# Fitting an antibody Fv to a DUF433 protein

The target is a DUF433 domain-containing protein from Chloroflexota: MELILEKHIERTPEVRSGKPRIAGRRITVSDIIIWHFRMGLSLEEIAVKYDLSLSAVYAAVSYYFDHKDEIDAEIDAGQLFYEEQKQRSPSLLKEARIFVNGY

The starting binder is an antibody Fv, made of heavy and light variable domains: VH: QVQLVESGGGLVQPGGSLRLSCAASGLTISNYFMNWVRQAPGKGLEWVSVIQPNGKTDYADSVKGRFTISRHNSKNTLYLEMNSLRPEDTAVYYCARADKLLMLALDVWGQGTTVTVSS VL: DIQLTQSPSSLSASVGDRVTITCQASQDITHGLNWYQQKPGKAPKLLIYDIDNLQTGVPSRFSASGSGTDFTFTISSLQPEDIATYYCQHLFISITPYLTFGGGTKVEIK

The site is mostly helical. It offers nonpolar and aromatic side chains, including I34, W35, M39, Y50, I75, F81 and Y82, among polar and charged ones such as D31, R38, E45, K49, D76, Q79 and K86. Loops add R16, R26, I27, G40 and L41.

Binder residues carry H: for the heavy chain or L: for the light chain, and target residues have no prefix. Numbering is sequential along each chain. All structures and binding outcomes here come from computation, with no experimental measurement behind them. Each mutant is made from, and compared with, the best design so far, called the reference. At first that is the starting Fv, which cannot be placed on the target with confidence.

## The heavy-chain loops and CDR-L3

The first mutant combines H:A98G and H:A105G in CDR-H3, and it is predicted to impair binding. Neither it nor the reference has a reliable pose, so there are no contacts to compare. Glycine gives a backbone more freedom than alanine does, and a looser loop is one possible cost. Both alanines stay.

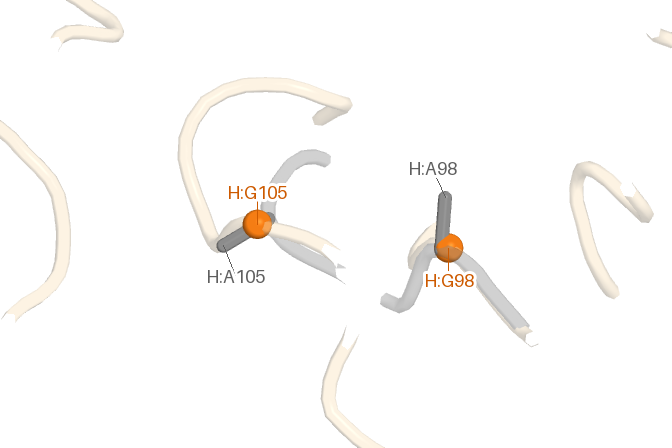
H:A98G and H:A105G with the old binder laid onto the new pose, old side chains in gray and new in orange; target residues are blue in close-ups, but none is near enough to draw here. Only one of the repeated predictions is pictured each time, with dashes for its possible hydrogen bonds; only those that persist from model to model count as bonds in the text.

H:N54D, in CDR-H2, is predicted to leave binding about the same. It swaps a neutral amide for a negative group of similar shape, and the aspartate finds no consistent partner on the target. The reference is unchanged.

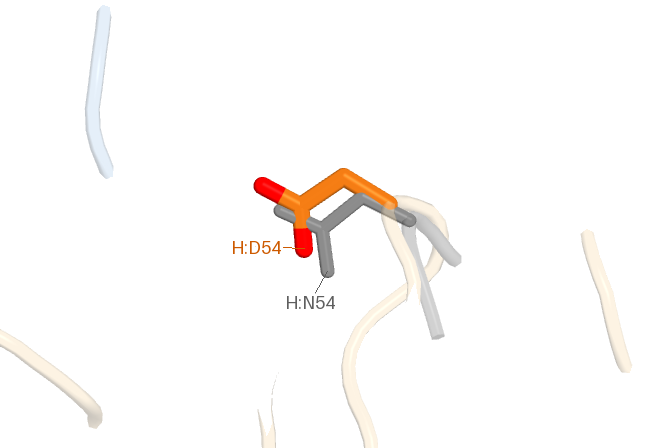
H:N54D, with no target residue close enough to draw.

Pairing H:L104E in CDR-H3 with L:F92L in CDR-L3 is predicted to impair binding. One mutation puts a charge in place of a nonpolar side chain, and the other removes an aromatic ring. With the pose still uncertain, contacts cannot tell us which is responsible, and both are dropped.

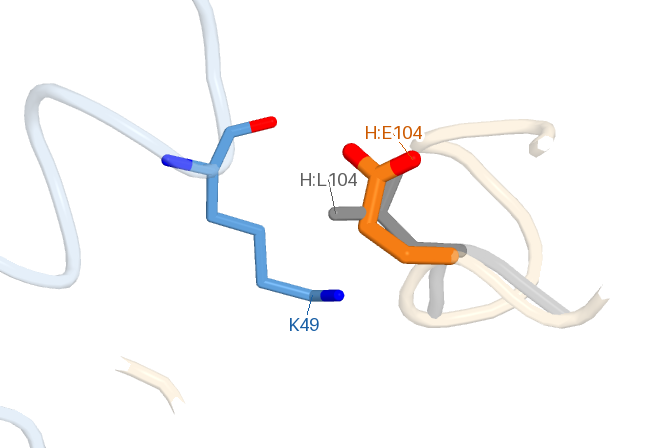
H:L104E near target K49, with the old binder laid onto the new pose.

Next door in CDR-L3, L:I93K is predicted to impair binding as well. A flexible, charged lysine is generally harder to bury than isoleucine. That explanation remains a guess, because neither version docks in a trustworthy way. Isoleucine stays.

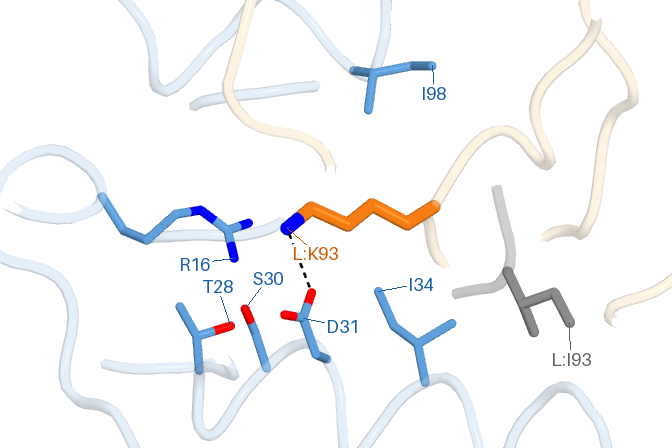
L:I93K with target R16, T28, S30, D31, I34 and I98, the old binder overlaid on the new pose.

Farther along the loop, L:P97L is predicted to improve binding, and this mutant becomes the reference. The leucine has no lasting contact with the target, so direct packing does not explain the gain. Proline restricts the backbone, and replacing it may let CDR-L3 present its other residues more favorably.

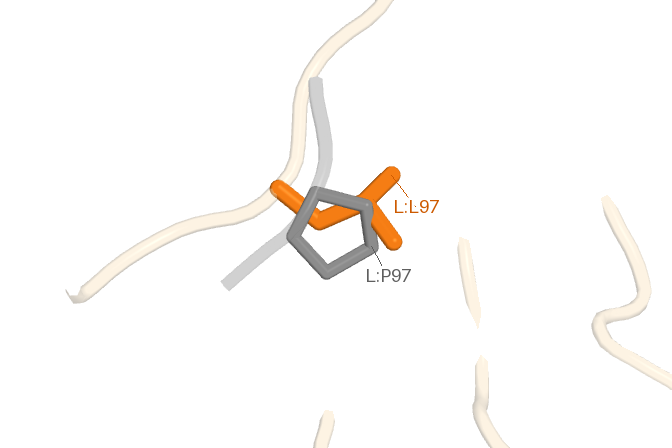
L:P97L with the old binder laid onto the new pose and no target residue within drawing range.

For the adjacent mutation L:Y98R, the prediction is essentially no change in binding. Neither tyrosine nor arginine engages the target consistently at this stage, which may be why such different side chains fare alike. The reference keeps its tyrosine.

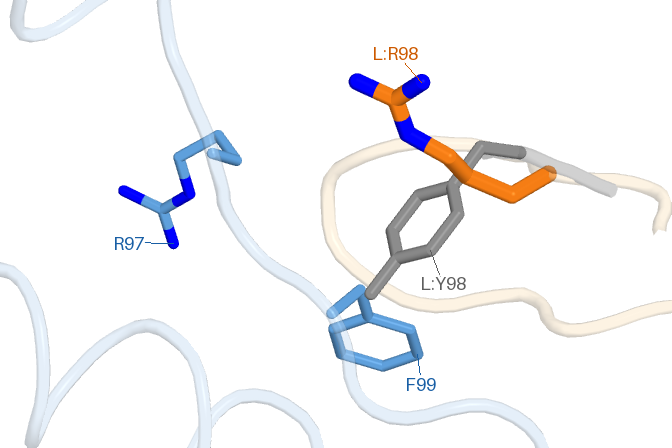
L:Y98R with target R97 and F99.

## The light chain around Q79 and W35

H:N54D returns alongside L:I95Y in CDR-L3, and together they are predicted to improve binding. Both carry forward. The old isoleucine rests against D76 and Q79. Tyrosine keeps those contacts, reaches I75, hydrogen-bonds to D76 and makes a backbone hydrogen bond to Q79.

The pose also shifts. L:I2 and L:F92 come to lie against Y82, while the salt bridge from L:D50 to K49 and the hydrogen bond from L:S94 to the I75 backbone disappear. H:D54 still has no regular partner and made little difference earlier, so L:I95Y is the likelier contributor, although it is not tested alone.

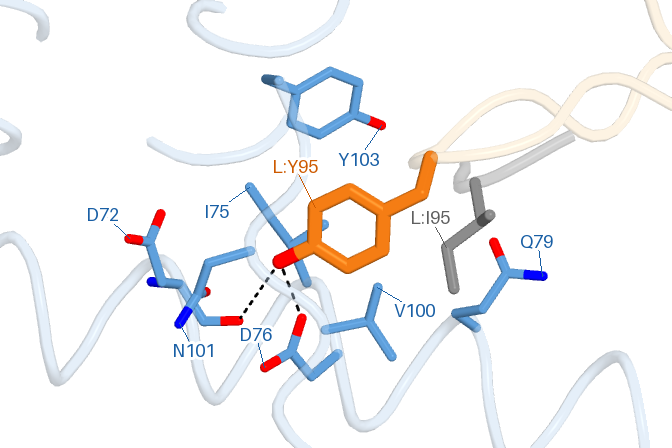
L:I95Y among target residues including D72, I75, D76 and Q79.

In CDR-L1, L:H31F is predicted to improve binding and joins the reference. Histidine hydrogen-bonds to D31 and touches W35. Phenylalanine gives up the bond but stays against W35, and elsewhere H:M103 gains contact with L41. A plausible reading is that a nonpolar ring suits the surface around the tryptophan well enough to outweigh the lost polar interaction.

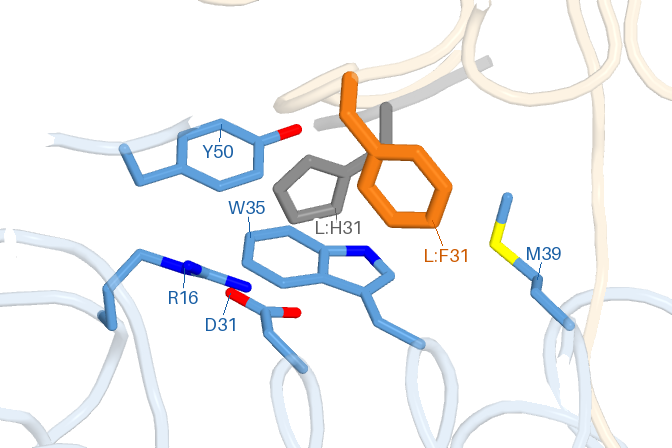
L:H31F with target R16, D31, W35, M39 and Y50.

Back in CDR-L3, L:T96I is predicted to impair binding. Threonine makes both side-chain and backbone hydrogen bonds with Q79, whereas isoleucine only leans on it. Both side chains branch close to the backbone, but only threonine has a hydroxyl to offer the glutamine's amide. Packing apparently cannot replace those bonds, and threonine stays.

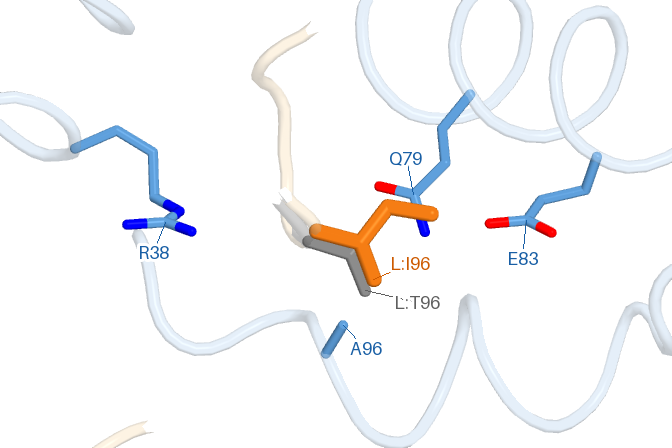
L:T96I with target R38, Q79, E83 and A96.

The mutant carrying L:F31P and L:I93M is predicted to impair binding severely, and it is discarded. The contacts offer little explanation. Proline still touches W35 and adds Y50, while methionine meets I34, R38 and M39 just as isoleucine does. L:D28 even gains a salt bridge with R26, though H:M103 loses L41.

Proline may distort CDR-L1, or the flexible methionine may fit less snugly, but their effects cannot be separated. Touching the same neighbors does not guarantee an equally good fit.

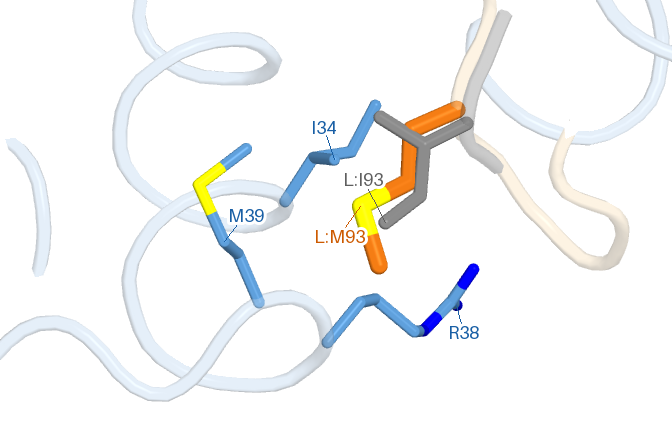
L:I93M with target I34, R38 and M39.

## The arginines R16 and R26, and the I75 backbone

Together, L:T30D in CDR-L1 and L:S94N in CDR-L3 are predicted to improve binding, giving a new reference. L:T30 simply lies against R16. Aspartate keeps that contact and forms salt bridges with R16 and R26, matching a negative charge to a positive patch.

L:N94 retains serine's backbone hydrogen bond to R38. With its longer side chain, it also hydrogen-bonds to the I75 backbone and presses against Q79. Each mutation adds sensible chemistry, so the gain could come from either or both.

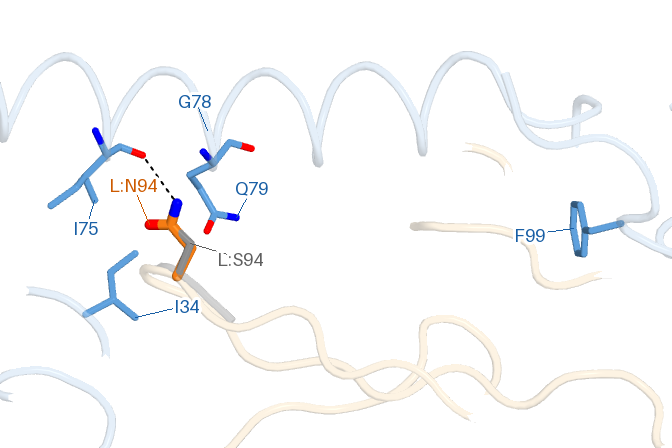
L:S94N with target I34, I75, G78, Q79 and F99.

## CDR-L3 along the helix from I75 to Y82

L:F92Y adds just a hydroxyl, and it is predicted to impair binding sharply. Phenylalanine sits against Q79 and Y82. Tyrosine keeps both contacts and adds a hydrogen bond to Q79, while elsewhere H:K64 comes close to K86, another positive charge. That repulsion may contribute, or accommodating the hydroxyl may cost more than its bond returns. The reference retains phenylalanine.

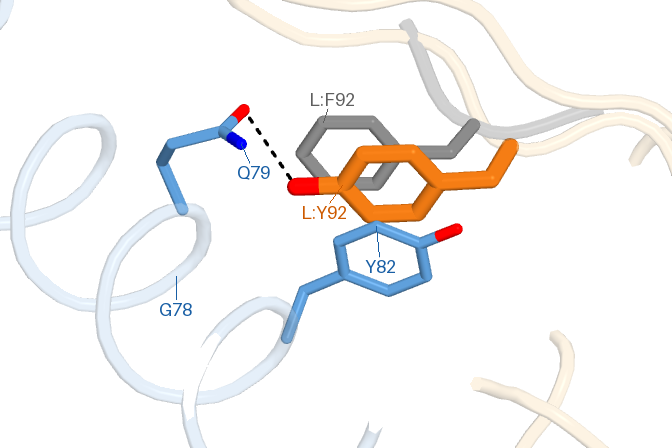
L:F92Y with target G78, Q79 and Y82.

L:Y98F makes the opposite chemical swap and is predicted to impair binding heavily too. L:Y98, which earlier had no consistent partner, now rests against Y82. Phenylalanine does the same, so the contacts leave the loss unexplained. Tyrosine stays, and the earlier tolerance of arginine is a reminder that a result belongs to the design in which it is obtained.

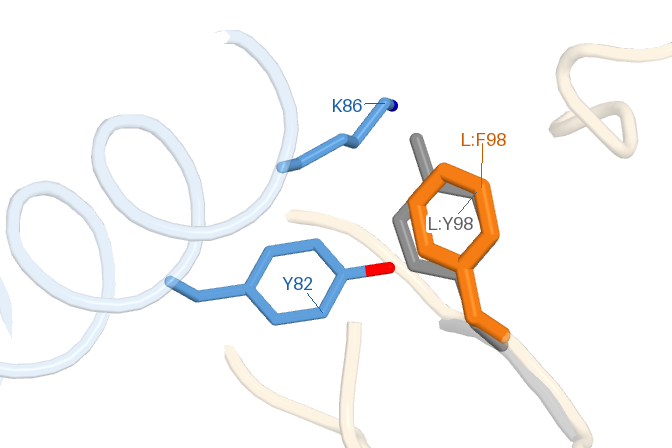
L:Y98F with target Y82 and K86.

With L:Y95L, predicted binding holds about level. Leucine preserves the packing against I75 and Q79 and the backbone hydrogen bond to Q79, but loses both packing and hydrogen bonding with D76. This suggests that the ring and its bond to D76 are dispensable when another bulky side chain reaches I75. The reference keeps tyrosine.

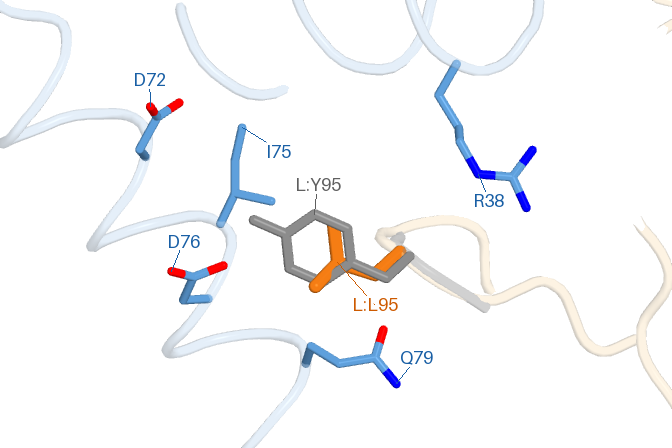
L:Y95L with target R38, D72, I75, D76 and Q79.

## CDR-H3 beside E45 and K49

On the heavy chain, H:L101S is predicted to impair binding by a wide margin. Leucine lies against E45 and makes a backbone hydrogen bond to K49. The small, polar serine keeps the bond but loses the packing, and the hydrogen bond from H:Q52 to R38 also vanishes. Even glutamate has a nonpolar stretch to pack against, and leucine's bulk there may help seat the heavy chain. Leucine is retained.

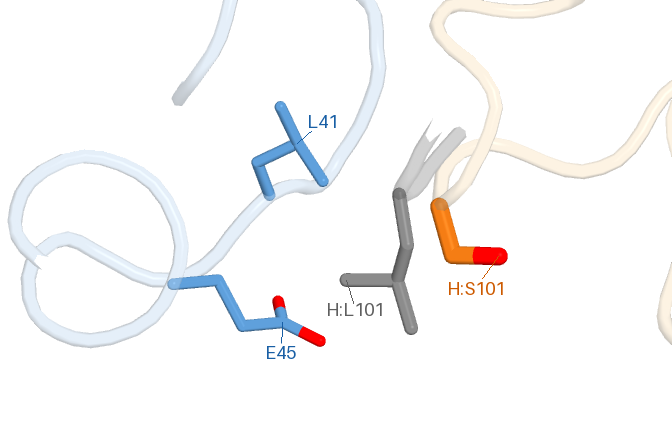
H:L101S with target L41 and E45.

## The contacts at Y82 and R38

Combining L:F92Y and L:Y98F is predicted to impair binding, though less drastically than either alone. Both rings remain against Y82, and L:Y92 trades packing with Q79 for a hydrogen bond to it. The penalties do not add up, for reasons the contacts leave unclear. The reference stands.

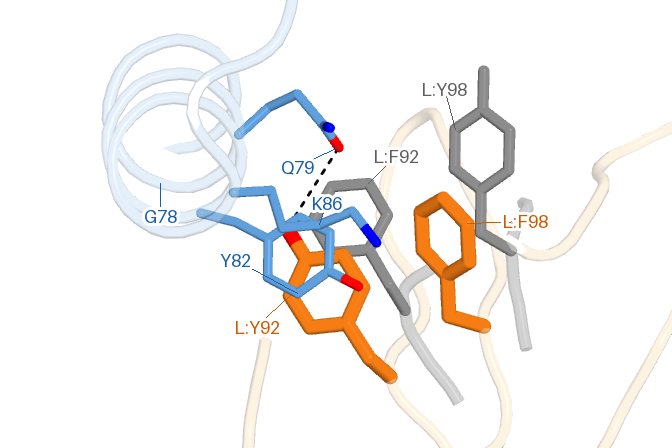
L:F92Y and L:Y98F with target G78, Q79, Y82 and K86.

When L:F92Y is paired with H:Q52W in CDR-H2, binding is predicted to stay about the same. Tryptophan packs against R38 where glutamine made a hydrogen bond, and L:Y92 touches Y82 without engaging Q79. Elsewhere, L:D1 gains a hydrogen bond to Y82, L:N94 meets I34 and L:Y95 meets R38. In exchange, H:L101 loses its backbone bond to K49, L:Q27 leaves F81 and L:I93 leaves R38.

Since L:F92Y alone is so costly, H:Q52W appears to compensate, perhaps by rearranging the interface around the hydroxyl. There is no net gain, and neither mutation is kept.

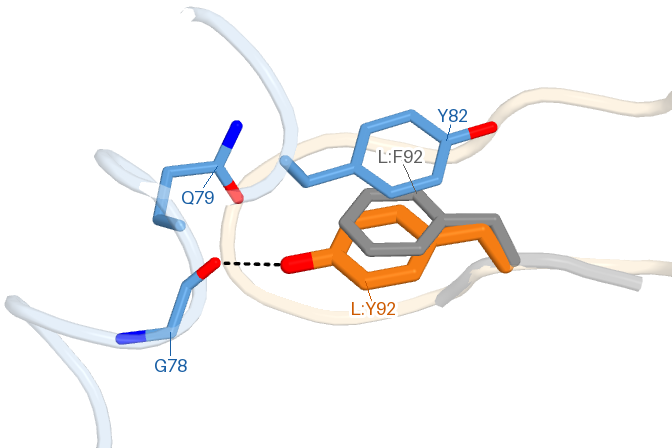
L:F92Y in the mutant that also carries H:Q52W, with target G78, Q79 and Y82.

## The whole interface

The best design overall is the reference established by L:T30D and L:S94N, which also carries L:P97L, H:N54D, L:I95Y and L:H31F. It is predicted to bind far better than the starting Fv, and its interface is modelled with confidence.

Its sequence is: VH: QVQLVESGGGLVQPGGSLRLSCAASGLTISNYFMNWVRQAPGKGLEWVSVIQPDGKTDYADSVKGRFTISRHNSKNTLYLEMNSLRPEDTAVYYCARADKLLMLALDVWGQGTTVTVSS VL: DIQLTQSPSSLSASVGDRVTITCQASQDIDFGLNWYQQKPGKAPKLLIYDIDNLQTGVPSRFSASGSGTDFTFTISSLQPEDIATYYCQHLFINYTLYLTFGGGTKVEIK

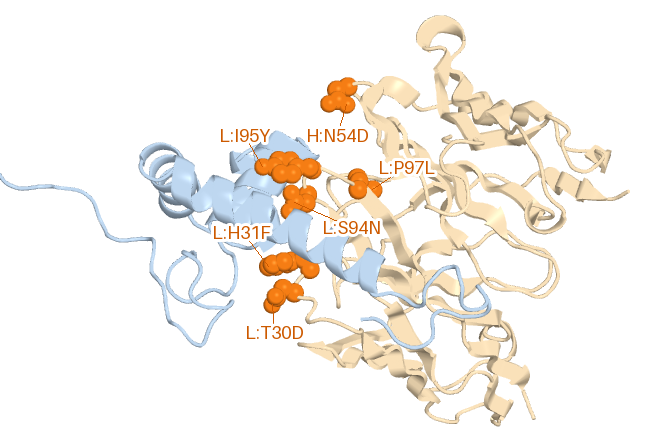
The final complex, with the target in pale blue, the binder in pale orange and side chains that differ from the start as orange spheres.

## What this target wants from a binder

The predictions favor a CDR-L3 that mixes nonpolar packing with well-placed polar groups. That means phenylalanine at L:92 against Q79 and Y82, isoleucine at L:93 against I34, R38 and M39, threonine at L:96 bonding to Q79, and tyrosine at L:98 beside Y82. Either tyrosine or leucine serves at L:95, and leucine is preferred to proline at L:97, possibly for loop shape.

In CDR-L1, they favor a nonpolar ring at L:31, which in the final model lies against I27, D31, W35 and Y50. Aspartate at L:30, facing R16 and R26, is favored jointly with asparagine at L:94, which reaches the I75 backbone.

On the heavy chain, the clearest preference is for nonpolar bulk at H:101 beside E45. The final model also gathers H:F33, H:M103 and H:L104 around M39, bonds H:Q52 to R38 and H:K100 to the G40 backbone, and pairs H:D61 with K86 and L:D50 with K49. No mutant isolates the value of those contacts.

The predictions argue against serine at H:101, isoleucine at L:96, removing the hydroxyl at L:98, or adding one at L:92 without a compensating change. They also disfavor lysine at L:93 and, as pairs, H:A98G with H:A105G, H:L104E with L:F92L, and L:F31P with L:I93M. Across this site, they favor preserving nonpolar packing and judging each hydrogen bond by how well it fits its surroundings.